# Editing an antibody Fv against a mycobacterial DUF732 protein

The target was a DUF732 domain-containing protein from an unclassified Mycobacterium.

Target sequence: MYIATLDGIGVPYSNRAAAIQFGRIICRALSGGTSVDTLVDMTTSDGVYSRNQANVVIGAADGALCPDVNLPPN

Starting Fv, with VH and VL each numbered sequentially: VH: EVQLQQSGPELVRPGASMKISCKASGYTSKLYSINWVKQSHGKNLEWIGLIHFLFGITSYNQKFKGKATLTVDKSSSTAYMELLSLTSEDSAVYYCARDPVFLSEYGGLAYWGQGTTLTVSS VL: QAVVTQESALTTSPGETVTLTCRSSTGALADDQEANWVQEKPDHLFTGLIGGTSNRVPGVPARFSGSLIGDKAALTITGAQTEDEAIYFCALGSVDSWVFGGGTKLTVL

Predicted starting complex, target first:
């Protein structure tokens, strides 16, 4: 799901493991209270990712790799 | 050219704390991580942990939790590792290392600092 | 805890092709794992060669390549040179952990 979403939109990454590792960093940042807007600003700061690509990566990570952020009740 | 400059060698007493710095040059402090590695007795390498410069997120080898604390100063492009409650077993050469490609490559071992020798003696 | 195993020593000659291997005690690399290869030369001079299992670090000579062979990560030097005499470490890792092998001492000639 996560990798398929990145491939479908054409978000660049160097390898599968690196892409998954980045998605997990996003999840930890979200769980730590960093806002989506802040993450988009950070992710696009070097100009490699567009804002659309950053939103795709953050959204895909949140939906597929961030069970703690979206956990059901205990 | 990307360079990592570490602080100089240290001789400290058992029980003390000390902080090693790793200053990155040739880049802004945006989209990369700094890994820390211990080399004991001139051979064995152990990964201590990493810190993502932009997000400030850390990951630690369980063996080094409570021993090492990783921080960054984004304005000076400097990463720090503080070692606590030093013993003779902490005597080693410590390295910082980073990934050459931002965000999508968290390998973190492409560029290495020159090493910081720590000697803990009574 | 995973153990990463490398050949302790290998000998080759200038111009020959040599392959160093790196194996995890847990078997094949998972989808979120990769191999990194690092060269150590005298006076603790460490240089990264390969990241992401097969991605050559910028500036590394083309004779160095990384791959998977079965369950192992591999570093291949095609046309070894005398300056390639060094210790080569692999590191196998995921987002929250890296494990180094014991290193392979490569002797050239």
């Amino acid at each position: 799901m996560y990798i398929a979403t990145l491939d479908g939109i054409g978000v660049p990454y160097s390898n599968r493991a690196a892409a998954i590792q980045f998605g997990r960093i996003i999840c930890r940042a979200l769980s730590g209270g960093t806002s989506v807007d802040t993450l988009v600003d950070m992710t696009t700061s070097d100009g490699v990712y567009s804002r659309n690509q950053a939103n795709v990566v953050i959204g895909a990570a949140d939906g597929a790799l961030c069970p703690d952020v979206n956990l059901p009740p205990n | 050219e990307v360079q990592l400059q570490q602080s100089g060698p240290e001789l400290v007493r058992p029980g003390a704390s000390m902080k090693i710095s790793c200053k990155a040059s040739g880049y802004t402090s945006k989209l990369y991580s700094i890994n820390w590695v211990k080399q004991s007795h001139g051979k064995n390498l152990e990964w201590i942990g990493l810190i993502h410069f932009l997000f400030g997120i850390t990951s630690y080898n369980q063996k080094f939790k409570g021993k090492a604390t990783l921080t960054v100063d984004k304005s000076s492009s400097t990463a720090y590792m503080e070692l606590l409650s030093l013993t003779s077993e902490d005597s080693a050469v410590y390295y910082c290392a980073r990934d050459p490609v931002f965000l999508s490559e968290y390998g973190g071992l492409a560029y290495w600092g020159q090493g910081t020798t720590l000697t803990v003696s009574s | 805890q995973a153990v990463v195993t490398q050949e302790s020593a290998l000998t080759t000659s200038p111009g020959e092709t040599v392959t160093l291997t790196c194996r995890s005690s847990t078997g094949a690399l998972a989808d979120d794992q990769e191999a990194n290869w690092v060269q150590e030369k005298p006076d603790h001079l460490f240089t990264g060669l390969i990241g992401g299992t097969s991605n050559r670090v910028p500036g590394v000579p083309a004779r160095f390549s990384g791959s998977l062979i079965g369950d192992k990560a591999a570093l291949t030097i095609t046309g070894a040179q005398t300056e390639d005499e060094a210790i080569y470490f692999c590191a196998l890792g995921s987002v929250d952990s890296w494990v180094f092998g014991g290193g392979t001492k490569l002797t050239v000639l």

All structures and binding outcomes were computational estimates, and none was measured.

## VH and VL binding loops

The variant combining VH L54F with VL D31V and G52T had lower predicted affinity than the starting design, which remained the current lead. The edits enlarged side chains in CDR-H2 and CDR-L2 and removed a CDR-L1 charge. Neither design could be placed reliably on the target, so no contact explained the loss.

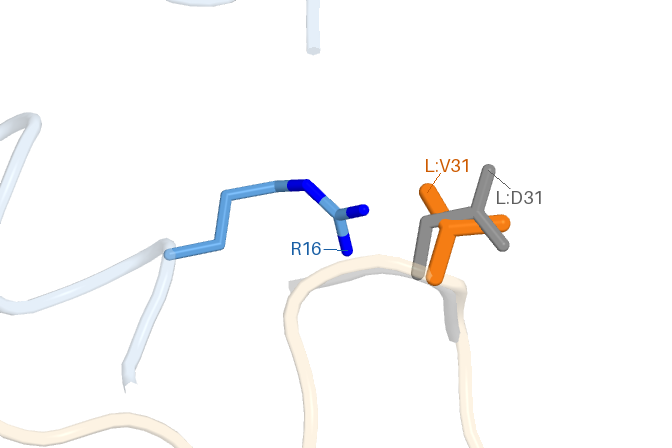
VL D31V near target Arg16, with the old binder laid onto the new pose (old side chain gray, new orange, target residues blue). Only one of the repeated predictions is pictured each time, with dashes for its possible hydrogen bonds; only those that persist from model to model count as bonds in the text.

When VH S104Y and VL S94W and V95A were introduced, predicted binding was essentially unchanged. Adding aromatic rings to CDR-H3 and CDR-L3 while trimming a valine left the binding mode unresolved, and the edits were dropped.

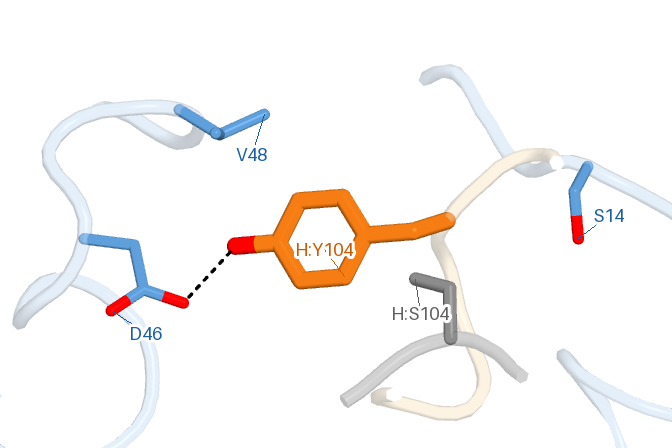
VH S104Y near target Ser14, Asp46 and Val48, with the old binder overlaid on the new pose.

VH L103I with VL E34D and S94D was affinity-neutral in the model. This variant did adopt a defined pose: VH Ile103 hydrogen-bonded through its backbone to target Ser14 and lay against target Tyr49. VL Asp34 rested on target Ala17, and VL Asp94 grazed target Gln21. These contacts brought no predicted advantage, and the edits were not kept.

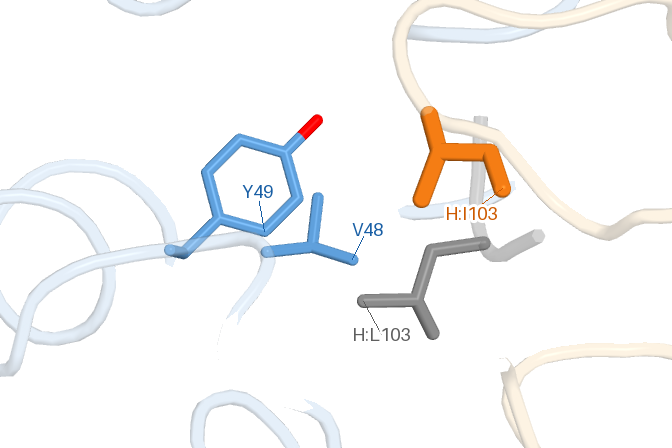
VH L103I beside target Val48 and Tyr49, with the old binder overlaid on the new pose.

Introducing VH I57Y and S59H lowered predicted binding. Both put rings into CDR-H2, but with placement uncertain before and after, the cause was unclear. The starting design stayed the current lead.

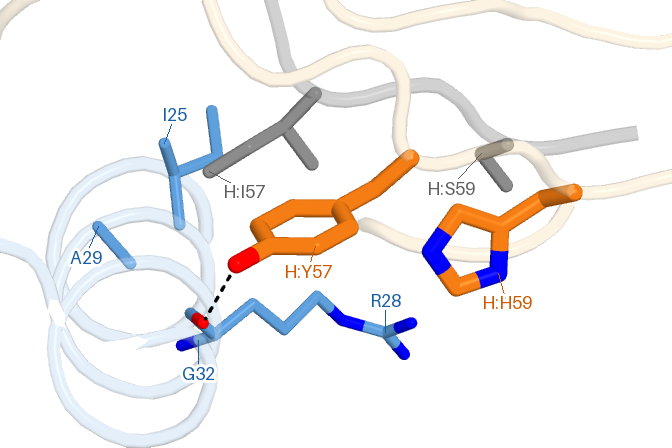
VH I57Y and S59H with target Ile25, Arg28, Ala29 and Gly32.

The variant with VH F102I and Y106M plus VL D31V was expected to bind about as well as the current lead. It settled into a pose where VH Ile102 met target Phe22 and made a backbone hydrogen bond to target Ser14. VL Val31 touched target Ile20, while VH Met106 found no lasting partner. Despite the hydrophobic pairings, nothing was carried forward.

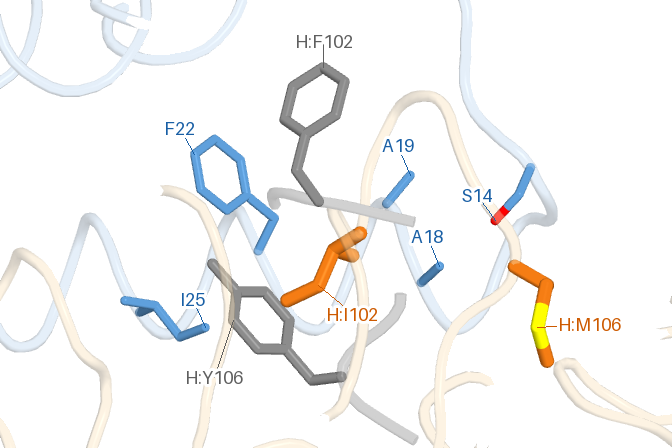
VH F102I and Y106M near target Ser14, Phe22 and Ile25, with the old binder overlaid on the new pose.

Under VL D32K and D96N, computed affinity went down, and both edits were discarded. They reversed one negative charge and removed another. VL may have needed those acids to complement target arginines, although this variant gave no dependable pose to confirm it.

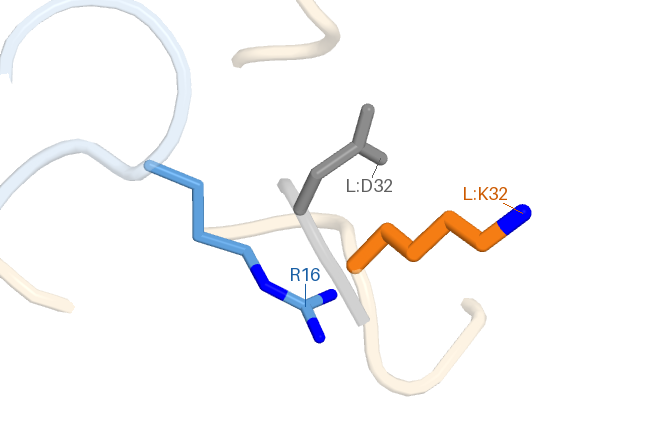
VL D32K near target Arg16, with the old binder overlaid on the new pose.

The predicted affinity of the VH S104A and E105T variant was maintained. The small side chains and reduced negative charge in CDR-H3 left the docking undefined, and the current lead did not change.

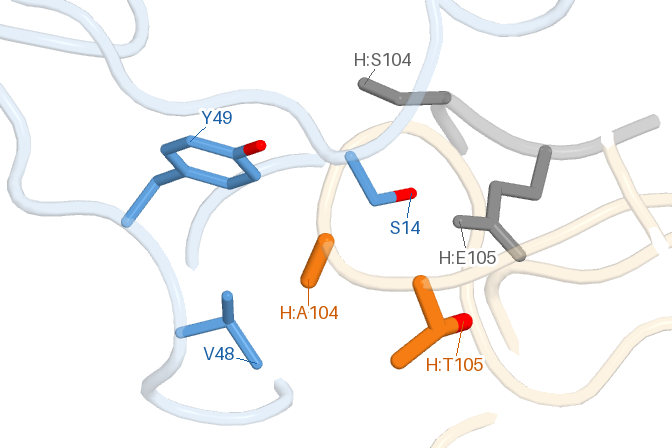
VH S104A and E105T near target Ser14, Val48 and Tyr49, with the old binder overlaid on the new pose.

When VH L54Y and VL D32Y and G93Y were introduced, modelled binding weakened, and the tyrosines were set aside. Replacing VL Asp32 had again accompanied a loss, but the companion edits and unresolved pose prevented assigning blame.

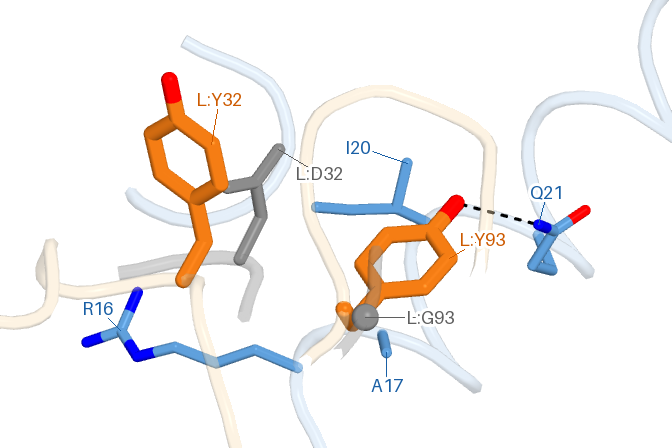
VL D32Y and G93Y near target Arg16, Ala17, Ile20 and Gln21, with the old binder overlaid on the new pose.

VH K30Y and L54S with VL E34R made an affinity-neutral change in the prediction. Even the CDR-L1 charge reversal had no evident net effect in this combination, and there was no trustworthy geometry to interpret. The starting design remained the current lead.

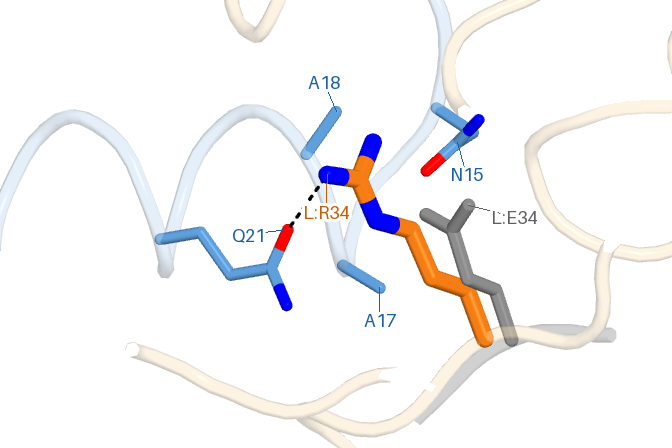
VL E34R with target Asn15, Ala17, Ala18 and Gln21.

## VH and the target surface from Asp41 to Tyr49

Introducing VH L31Y and S104R raised predicted binding, and this variant became the current lead. Where the start had lacked a settled pose, VH Tyr31 now lay against target Asp41, Met42 and Ser45. VH Arg104 formed a salt bridge with target Asp46, rested on target Val48 and Tyr49, and shared a backbone-to-backbone hydrogen bond with target Ser14.

Tyrosine offered a broad face to the helix, while arginine offered a long aliphatic stem and a positive tip to a partly hydrophobic, partly acidic loop. Tyrosine and alanine at VH 104 had lacked that combination, but no variant separated the two new edits.

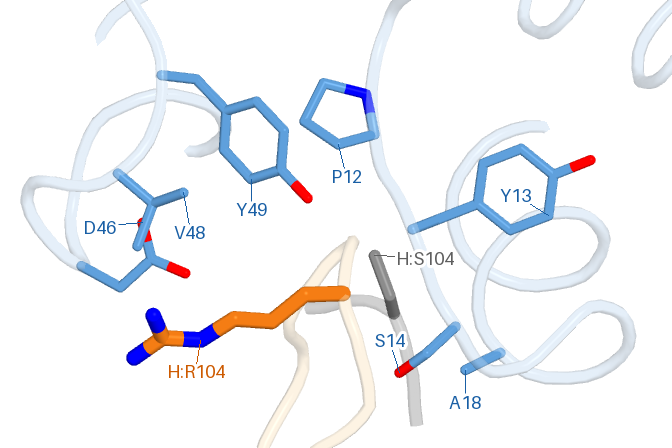
VH S104R among target Ser14, Asp46, Val48 and Tyr49.

## Loops around the target helix from Arg16 to Ala29

The variant adding VH L54E and VL Q33E and E34T was predicted to bind more avidly than the current lead, and replaced it. VL Glu34 had only grazed target Ala17; the threonine sat against it and hydrogen-bonded to target Gln21, suggesting that a short polar side chain suited this spot. VL Glu33 remained peripheral, and VH 54 had no steady contact before or after.

Elsewhere, hydrogen bonds appeared from VH Tyr31 to target Asp41 and from VL Asn55 to target Ser14, and VH Val101 reached target Met42. VH Phe55 left target Ile25, and VL Asp31 lost its salt bridge to target Arg16. The gain may therefore have reflected a wider adjustment.

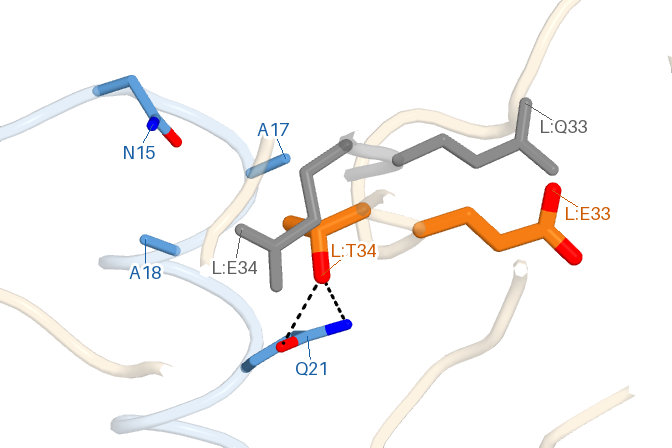
VL E34T and Q33E beside target Asn15, Ala17, Ala18 and Gln21.

Under VH L103Q with VL D31N and T34N, predicted affinity fell sharply. The variant no longer docked reliably and was discarded. VH Leu103 had nestled among target Ala19, Phe22, Tyr49 and Val57, a hydrophobic site probably ill suited to glutamine's amide. Replacing VL Thr34 could also have cost the hydrogen bond to target Gln21, whereas VL Asp31 had made only glancing contacts.

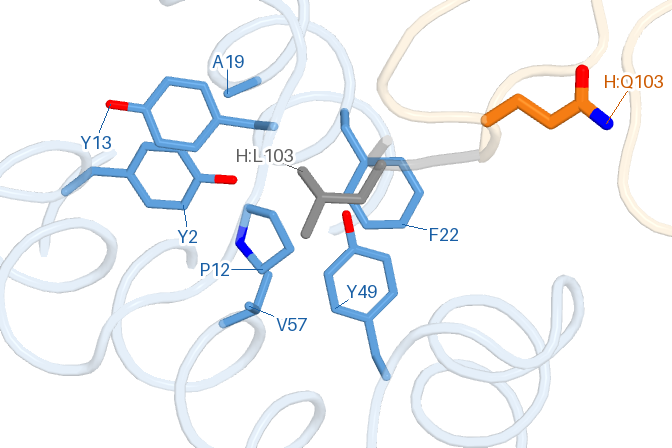
VH L103Q among target Ala19, Phe22, Tyr49 and Val57, with the variant overlaid on the earlier design's pose.

With VH F102L and VL D31E and V95D, predicted affinity increased, and all three edits were kept. VL Glu31, a methylene longer than aspartate, formed a salt bridge to target Arg16 and leaned on target Ile20. VL Asp95 retained valine's contacts with target Gln21 and Ile25, added target Arg24, and made a salt bridge to target Arg28. VH Leu102 touched target Asp46 as phenylalanine had. Better charge pairing along the helix was thus a plausible, though not isolated, explanation.

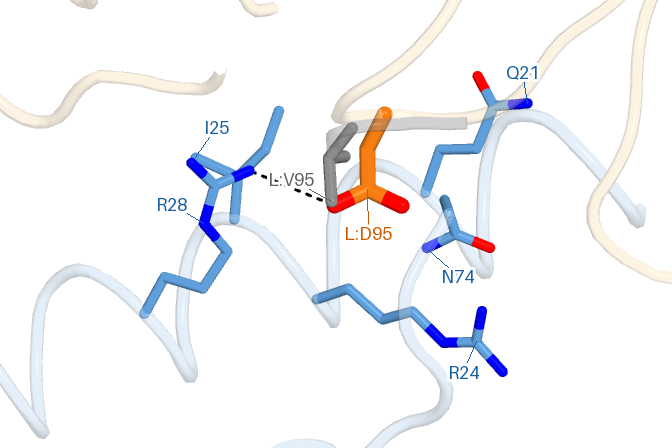
VL V95D with target Gln21, Arg24, Ile25 and Arg28.

## CDR-H1, CDR-H2 and CDR-L3 near target Arg28 and Met42

When VH F55L and VL G93S were introduced, predicted binding improved, giving a new current lead. VH Phe55 had touched target Ala29, Thr34, Leu39 and Met42, of which leucine kept only Met42. VL Ser93 preserved glycine's backbone hydrogen bond to target Gln21. The salt bridge to target Arg28 passed from VL Asp95 to VL Asp96, and VL Asp95 also left target Ile25. These contacts did not clearly explain the gain.

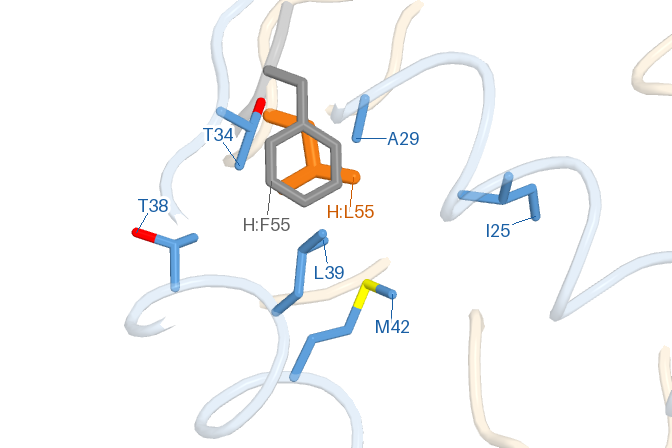
VH F55L near target Ala29, Thr34, Leu39 and Met42.

VH Y31K with I57E was a strongly affinity-reducing change in the model, and was rejected. VH Lys31 gave up tyrosine's contacts with target Asp41, Met42 and Ser45. It instead touched target Phe22 and Thr43, hydrogen-bonded to the latter's backbone and formed a salt bridge with target Asp46. VH Glu57 kept target Ala29 but lost isoleucine's contact with target Arg28, despite the opposite charges.

VH Ser29 and Lys30 gained contacts, but VH Thr58, Val101 and Leu102 lost theirs with target Arg28, Met42 and Asp46, respectively. The new salt bridge apparently could not offset the disturbed packing.

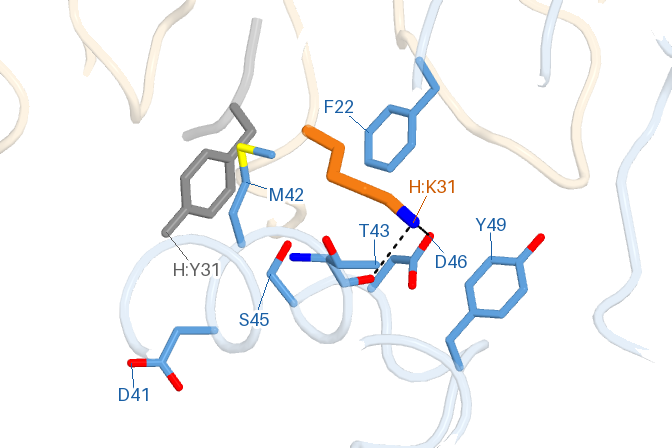
VH Y31K among target Phe22, Asp41, Met42, Thr43, Ser45 and Asp46.

## The assembled interface

The best design carried VH L31Y, L54E, F55L, F102L and S104R, with VL D31E, Q33E, E34T, G93S and V95D. It had a confidently modelled interface and was predicted to bind far better than the start.

Final sequence: VH: EVQLQQSGPELVRPGASMKISCKASGYTSKYYSINWVKQSHGKNLEWIGLIHFELGITSYNQKFKGKATLTVDKSSSTAYMELLSLTSEDSAVYYCARDPVLLREYGGLAYWGQGTTLTVSS VL: QAVVTQESALTTSPGETVTLTCRSSTGALAEDETANWVQEKPDHLFTGLIGGTSNRVPGVPARFSGSLIGDKAALTITGAQTEDEAIYFCALSSDDSWVFGGGTKLTVL

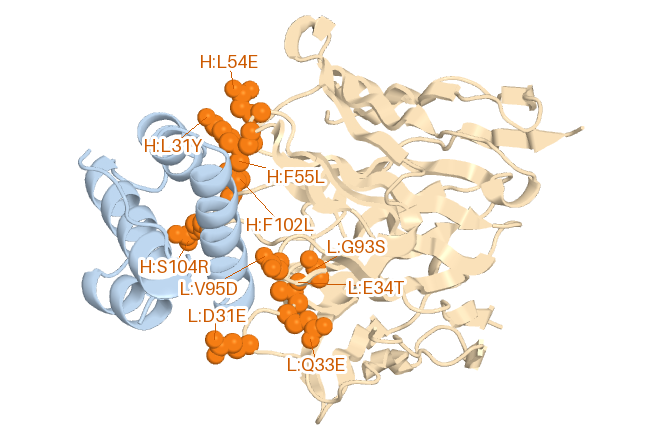
The final complex, with the target pale blue, the binder pale orange and side chains that differ from the start as orange spheres.

On VH, the predictions favored an aromatic Tyr31 against target Asp41, Met42 and Ser45, and a hydrophobic Leu103 among target Ala19, Phe22, Tyr49 and Val57. Aliphatic VH Leu55, Ile57 and Val101 extended that packing. They also favored a long VH Arg104, which in the final model lay on target Val48 and Tyr49 and made backbone hydrogen bonds, without its earlier salt bridge.

On VL, they favored acids facing the helix's arginines: Glu31 with target Arg16, Asp32 and Asp95 by target Arg24, and Asp96 with target Arg28. A small hydrogen-bonding VL Thr34 suited target Ala17 and Gln21.

They disfavored variants that made VH 103 polar while replacing VL Thr34, put charges at VH 31 and 57, or removed VL Asp32. Variants with aromatic rings at VH 54 or 57 also fared worse, though without reliable poses. Because every variant combined edits, each single-position preference remained an inference.